Engineer: One leucine on a strand of the bacterial protein RimK2 sits amid the hydrophobic side chains of an 80-residue minibinder.

The target, RimK2, is: MVKQKKPGLSVIGWREWVGLPDLGIKRIKAKVDTGARSSSLHALHLEIFEQDGADWVRFTVIPTQNKTDRRVEVTARVLEVRSVRSSSGIAQLRPVIVTNVELLGVTWPVELTLANRCNMGFRMLLGREAFRSRFLVDAGRSYYGGKPPKKAKTTFKKRPCPETKQKKTGQIS

The starting binder is: MSKRFVEVLKRGAKLLGMKEELEKFSDKEILEFAEKNRDLAEDVLKRFEEIEKQGSKVNERNQRKFLRAAKKFIKELLNQ

Folding the sequences together gives this model.
């Protein structure tokens, strides 16, 4: 079959290392999640505050577990807080920021929902709104944008997310 | 006071960066403090109910009211 690729669309894998340059994060591993509309970022020590009539959020990201002391402190404008119904009947509140994502030489703004949850070692999910009309997804391959330099893997192969006590569920967005 | 209060307070604590502070107390201890300080607890629930009536997007005013109420409750709990 002739491969049908839309003009101007590069292929990405089901997982990619991406940059978040406005947050000071050169590389973070993201799952490309065709089952999620919205993108999300695992955020620790989240704090919303008001400054000059606008809402801001500060939080910590740990982009890799093999660099246990590598922490990135972020302050960003809050786009909105989203209220999401849960099965418990008590709404979940999720702050949203806008930040640039960099992948395969393309940089574009993405809405990121901030959550203190991990998806089986992924700090970040790219949802359909982030990659639709920009990339085609190859479900069978990874890292079309390349990998960071490797570090030796340790006893953290099934890396628990910092600040979580729950079993991994894998449902975010 | 009920289990609902504890969950609502945890929603606020998460956004305020006060999750670890609140985790120093059991659910029972939180509810006991809430019964002794019903005005503070009822304000938290009232502001959260206002958020839930708004649908999926929370306006800044209601967000701020809720977070201020939750913060006040937690600070009083910490200083008991």
């Amino acid at each position: 079959m002739v491969k049908q690729k839309k003009p101007g669309l590069s292929v990405i894998g089901w997982r990619e290392w991406v940059g978040l340059p406005d947050l000071g994060i050169k590389r973070i591993k993201a799952k490309v999640d065709t089952g999620a509309r919205s993108s999300s970022l695992h955020a620790l020590h989240l704090e919303i505050f008001e400054q000059d009539g606008a809402d801001w959020v500060r939080f910590t990201v740990i982009p890799t577990q093999n660099k246990t002391d590598r922490r990135v402190e972020v302050t960003a404008r809050v786009l909105e807080v989203r209220s999401v119904r849960s099965s418990s009947g008590i709404a979940q509140l999720r702050p949203v920021i806008v930040t640039n994502v960099e992948l395969l030489g393309v940089t574009w703004p993405v809405e990121l929902t901030l959550a203190n949850r991990c998806n089986m070692g992924f700090r970040m999910l790219l949802g359909r709104e982030a990659f639709r009309s920009r990339f085609l997804v190859d479900a069978g391959r990874s890292y079309y944008g390349g990998k960071p330099p490797k570090k030796a893997k340790t006893t953290f192969k099934k890396r628990p997310c910092p600040e979580t006590k729950q079993k991994k569920t894998g449902q975010i967005s | 006071m009920s289990k609902r209060f504890v969950e609502v307070l945890k929603r606020g604590a998460k956004l305020l960066g006060m999750k670890e502070e609140l985790e120093k107390f059991s659910d029972k201890e939180i509810l006991e403090f809430a019964e002794k300080n019903r005005d503070l607890a009822e304000d938290v629930l009232k502001r959260f109910e206002e958020i839930e009536k708004q649908g999926s997007k929370v306006n800044e005013r209601n967000q701020r009211k809720f977070l201020r109420a939750a913060k006040k409750f937690i600070k009083e709990l910490l200083n008991q």

How do they meet?

Analyst: Every structure and binding verdict here is computed, not measured. That leucine is target L93, touched by binder L15, F48, I51 and F66. Nearby, a binder loop pairs with a target strand, and binder helix 5 faces the acidic target residues E50 and D55. Each candidate is built from and compared with the reference, the best design so far.

Engineer: What happens with R11Y+E20K?

Analyst: It is far inferior by the score. In the reference, binder R11 on helix 1 hydrogen-bonds to the backbone of target I90 and A91, while binder E20 has no stable contact. Tyrosine probably cannot reproduce arginine's bonding, but the candidate has no reliable placement, so its contacts are unknown.

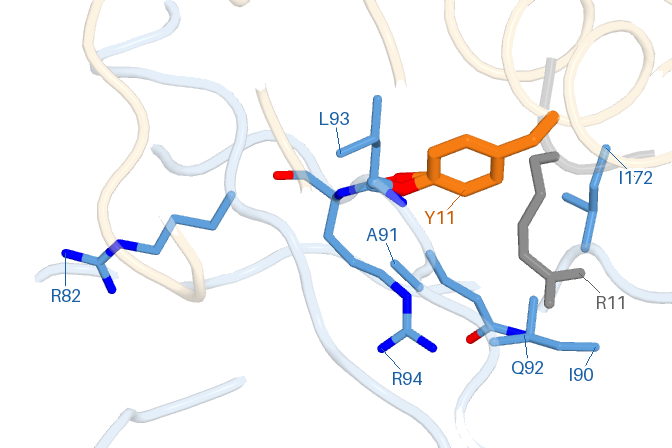
R11Y near target I90, A91 and Q92, with the old side chain gray, the new one orange and target residues blue. Throughout, dashed lines are the polar contacts of just the one model drawn; the text goes by what most predictions agree on, which may be fewer bonds.

Engineer: And G55Y+S56H?

Analyst: Predicted binding is much weaker, with no dependable pose. Both mutations lie in the binder loop, where G55 grazes target S83 and S56 bonds to it backbone to backbone. Bulky rings may distort that pairing.

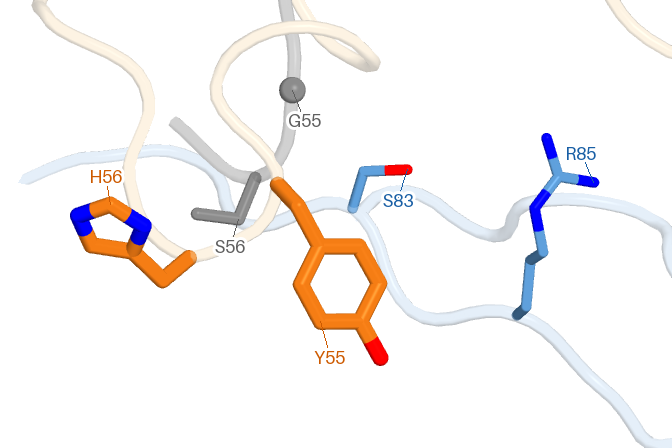
G55Y+S56H beside target S83 and R85.

Engineer: How does L15Y+K19S fare?

Analyst: It is far inferior by the score, and its placement is uncertain. Binder L15 normally nestles against target I48, L93 and P95 and shares a backbone hydrogen bond with I48. Tyrosine may be too large there, though a cost from changing binder K19, which lacks a stable contact, remains possible.

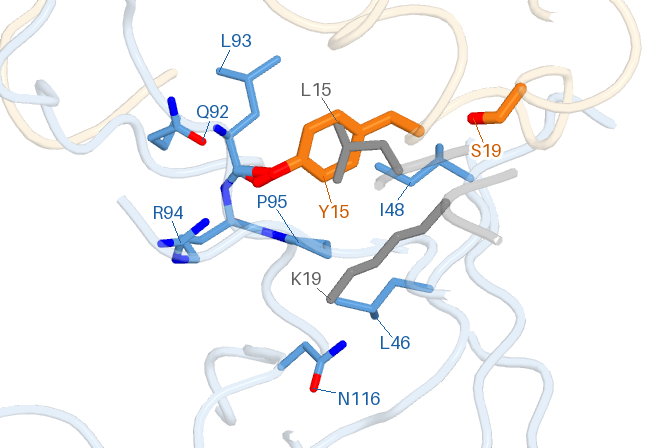
L15Y+K19S with target I48, L93, P95 and N116.

Engineer: What about L15H+S56G?

Analyst: This candidate is predicted to bind far more weakly and cannot be placed reliably. Polar histidine plausibly suits the leucine's hydrophobic patch poorly. Glycine can still make the loop's backbone bond in principle, but the effects are not separated.

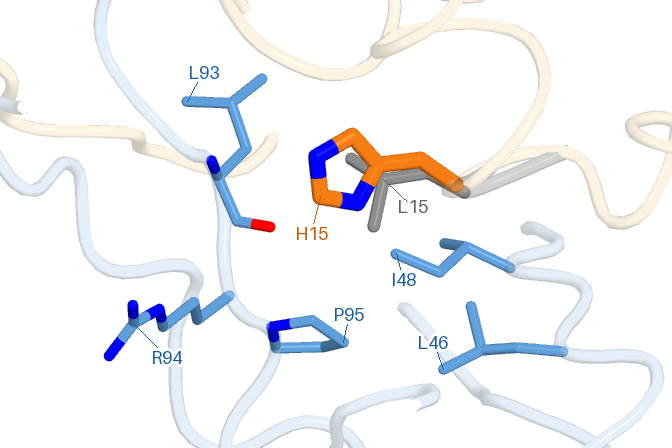
L15H laid onto the reference pose, near target I48, L93 and P95.

Engineer: What does F48Y+R68M do?

Analyst: By the score it is far inferior, with no trustworthy pose. Binder F48, on helix 4, rests against target I90, A91 and L93, where an added hydroxyl may be hard to bury. Methionine also cannot make the salt bridge from binder R68 to target E50.

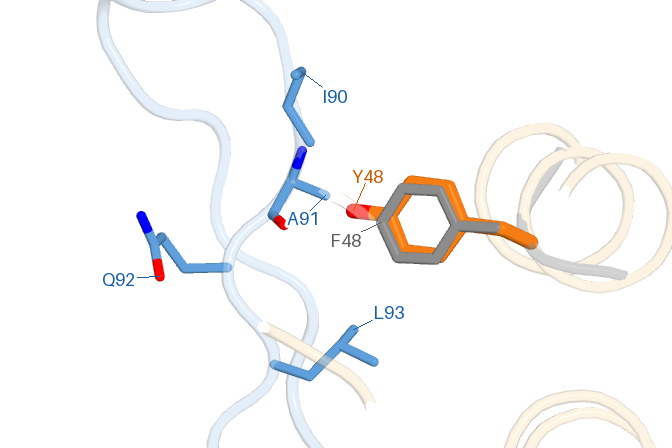
F48Y laid onto the reference pose, near target I90, A91 and L93.

Engineer: And L15I+E60L?

Analyst: Much weaker binding is predicted, and the new contacts are unresolved. Binder E60 sits near the like charge of target D55, so removing it looks chemically reasonable. Any benefit may be outweighed by isoleucine, which branches closer to the backbone, fitting badly at binder position 15.

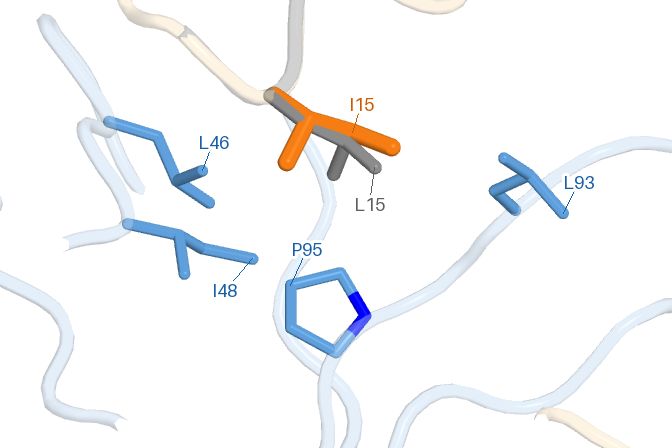
L15I laid onto the reference pose, among target L46, I48, L93 and P95.

Engineer: How about V58M+Q63E?

Analyst: That pair is far inferior by the score and yields no reliable complex. Binder V58 and Q63 both touch target V81 in the reference, and Q63 hydrogen-bonds to target D55. Glutamate could repel that aspartate, while the longer methionine could upset the loop's backbone bond to V81.

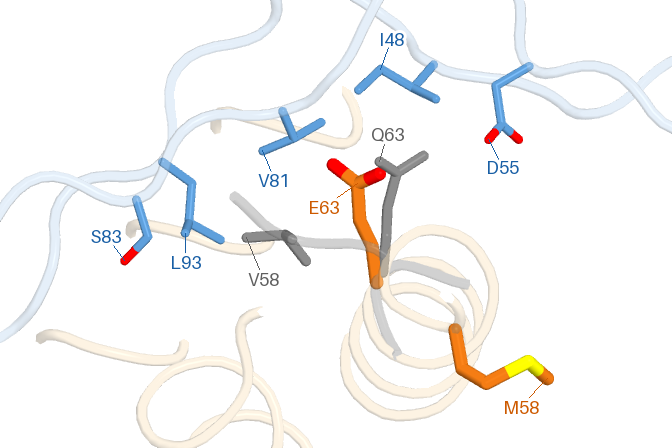
V58M+Q63E laid onto the reference pose, near target D55, V81 and S83.

Engineer: What comes of L15M+F48L?

Analyst: It is predicted to bind far more weakly, with no settled pose. Both original side chains touch target L93. Their replacements are still hydrophobic, which suggests that this patch needs a particular shape as well.

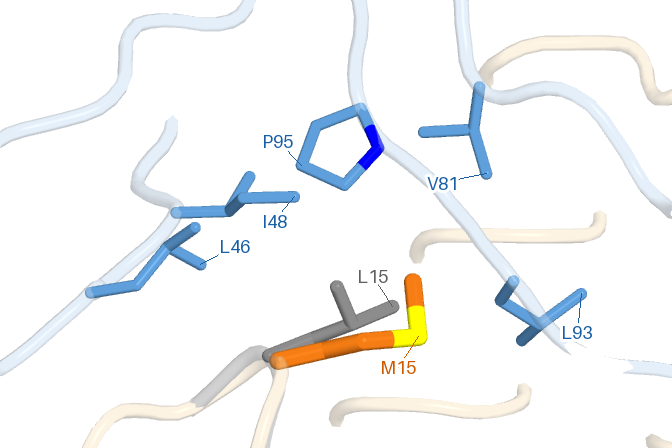
L15M laid onto the reference pose, near target I48, L93 and P95.

Engineer: And S56D+L67I?

Analyst: The candidate is far inferior by the score, and its contacts cannot be read. Aspartate adds charge where the loop pairs with target S83, and isoleucine reshapes a helix 5 side chain that leans on target I48. Either could be responsible.

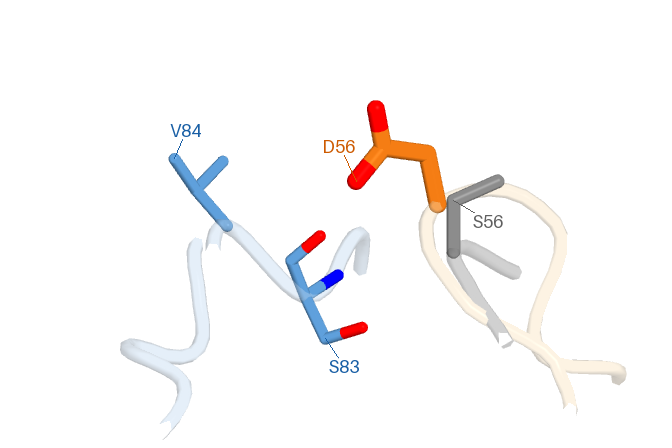
S56D beside target S83 and V84.

Engineer: What about R4K+Q63E?

Analyst: Predicted binding is far weaker, again without a dependable placement. Binder R4 lies against target I90, and lysine keeps its charge. Both candidates carrying Q63E fare badly, which fits repulsion from target D55 without isolating it.

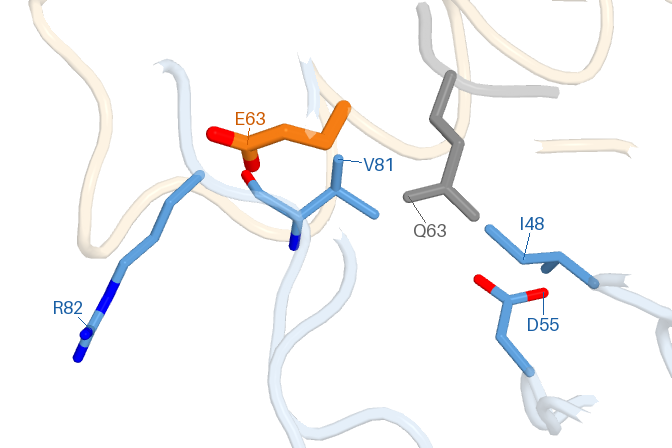
Q63E near target I48, D55 and V81.

Engineer: How does R11L+G55S compare?

Analyst: It is far inferior by the score, with an uncertain pose. Leucine's side chain cannot donate the hydrogen bonds that binder R11 gives to target I90 and A91. That is a plausible cause, although serine may also restrict the binder loop.

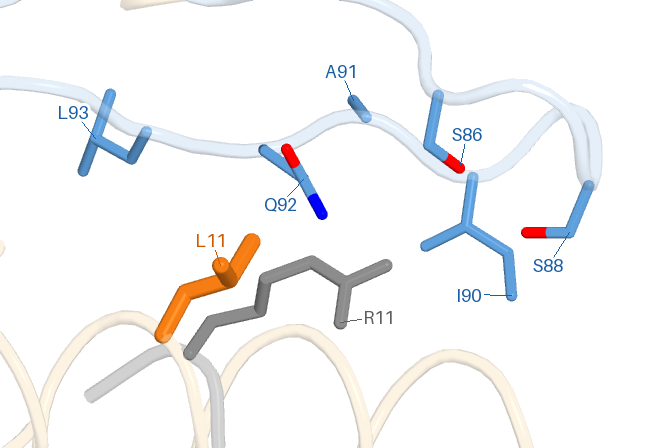
R11L near target I90, A91 and Q92.

Engineer: And S56G+E60M?

Analyst: This one is superior by the score and becomes the reference. Binder G56 keeps the backbone bond to target S83. Where binder E60 faced a like charge, M60 lies against target D55, V78, E80 and V81, although binder Q63 loses its hydrogen bond to D55. Trading repulsion for packing is a likely reason, but neither mutation is tested alone. The result also points toward L15H as the problem in L15H+S56G.

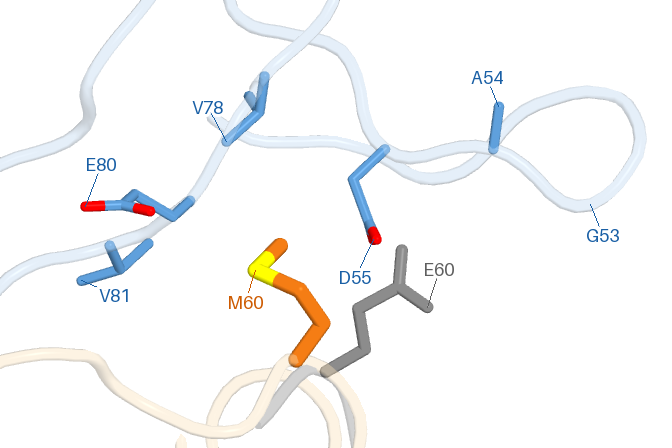
E60M with target D55, V78, E80 and V81.

Engineer: What does S26D+Q54S do on that background?

Analyst: It is predicted to bind more weakly, so the reference stays. Neither binder position, in a loop and helix 4 respectively, holds a stable target contact before or after. Binder M60 loses touch with target V81, but the contacts do not explain how these mutations act.

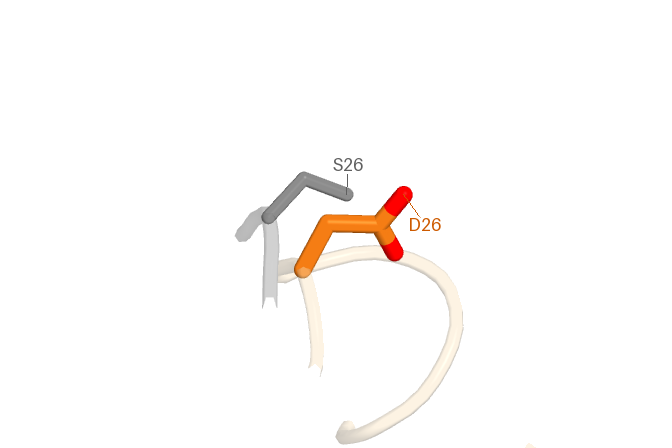
S26D, with no target residue close enough to draw.

Engineer: How about L15M+K57D?

Analyst: It is far inferior by the score and lacks a reliable pose. Binder K57 forms a salt bridge from the loop to target E80, which aspartate would be expected to repel. Flexible methionine may also fill the leucine's place less well.

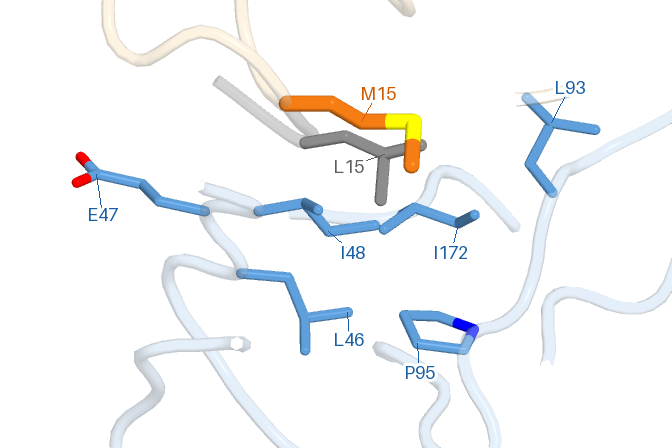
L15M near target L46, I48, L93 and P95.

Engineer: And K14W+G17R?

Analyst: The candidate is predicted to bind far more tightly, and both mutations join the reference. Binder K14, on helix 1, only brushes target L46, whereas W14 spreads across target L46, P95, L114, A115 and N116 and hydrogen-bonds to N116. In the following loop, binder R17 keeps glycine's backbone bond to target L46, adds a bond to the backbone of target H45, and touches H45 and target R58 despite the latter's like charge.

Elsewhere, binder K19 gains a hydrogen bond to target N116, while binder M60, L67 and R68 lose their respective interactions with target E80, I48 and E50. The broad indole ring covering a largely nonpolar surface may explain much of the gain, but its share cannot be separated from arginine's.

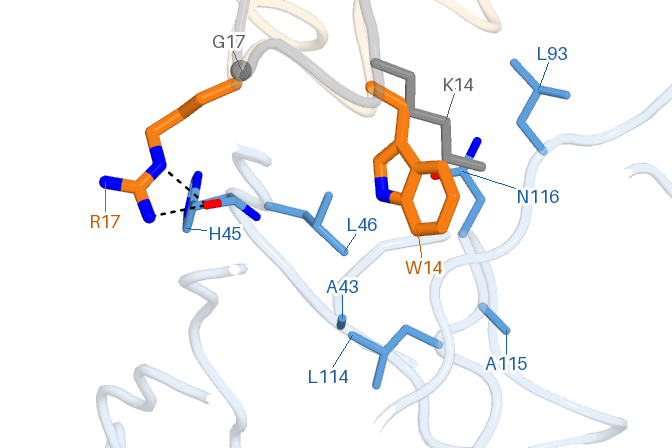
K14W+G17R with target H45, L46, L114, A115 and N116.

Engineer: What happens with W14L+F48D?

Analyst: By the score it is far inferior, with no credible placement. Leucine lacks tryptophan's breadth and its side-chain hydrogen bond donor, and aspartate brings charge to the nonpolar target residues I90, A91 and L93. Both could hurt.

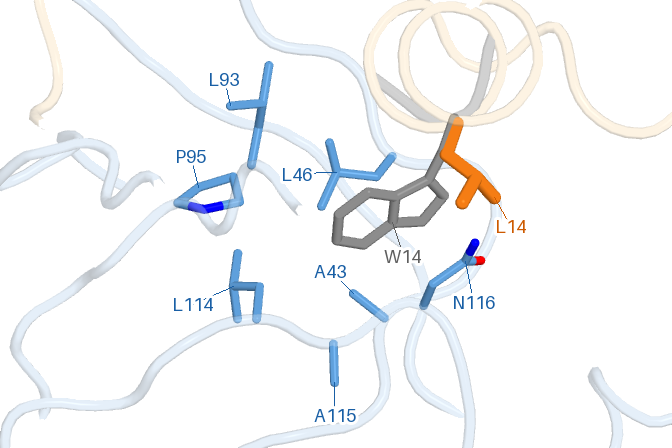
W14L laid onto the reference pose, near target L46, P95 and N116.

Engineer: And L15P+E20K?

Analyst: Far weaker binding is predicted, and the pose is unresolved. Proline may distort binder helix 1 where L15 bonds to the backbone of target I48. Binder E20 only skims target H45, though its charge reversal could contribute.

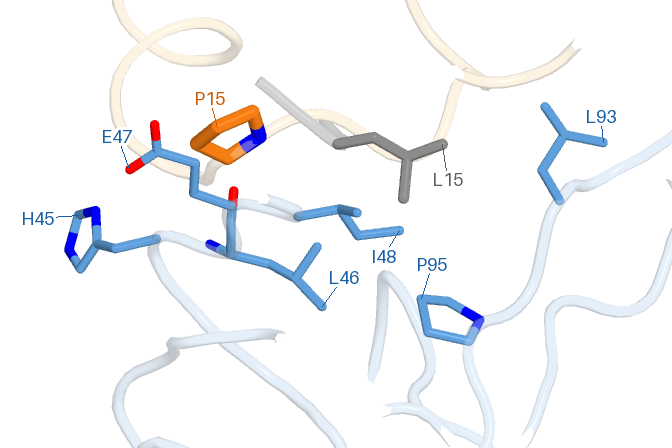
L15P laid onto the reference pose, near target I48, L93 and P95.

Engineer: Which design comes out best overall?

Analyst: The one carrying K14W+G17R+S56G+E60M. It is far superior to the start by the score, and its interface is predicted with confidence.

Its sequence is: MSKRFVEVLKRGAWLLRMKEELEKFSDKEILEFAEKNRDLAEDVLKRFEEIEKQGGKVNMRNQRKFLRAAKKFIKELLNQ

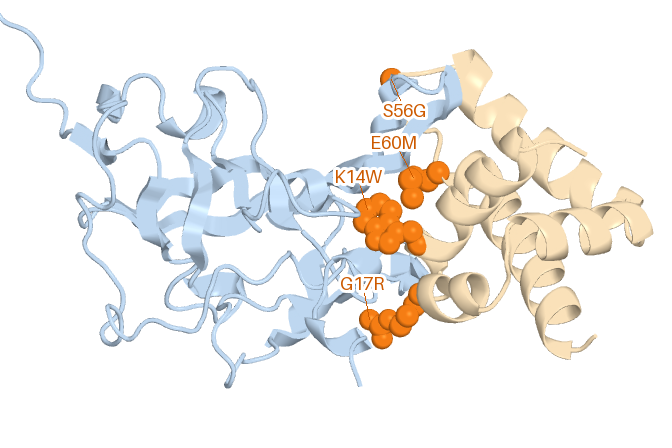
The whole final complex, with the target pale blue, the binder pale orange and side chains that differ from the start as orange spheres.

Engineer: So what does this target want from a binder?

Analyst: The predictions favor closely fitting hydrophobic side chains around target L93, particularly binder L15 and F48, with binder R11 bonding to the neighbouring target backbone. They favor tryptophan at binder position 14 together with arginine at 17, extending the interface over target H45, L46 and L114 to N116. The binder loop is best kept small at 55 and 56, with valine at 58, preserving its pairing with target V81 and S83. Uncharged methionine suits binder position 60.

They disfavor acidic side chains at binder positions 57, 60 and 63, near target E80 and D55, as well as charge or altered shape in the hydrophobic centre. Because the mutations all come in pairs, each single-position preference remains an inference.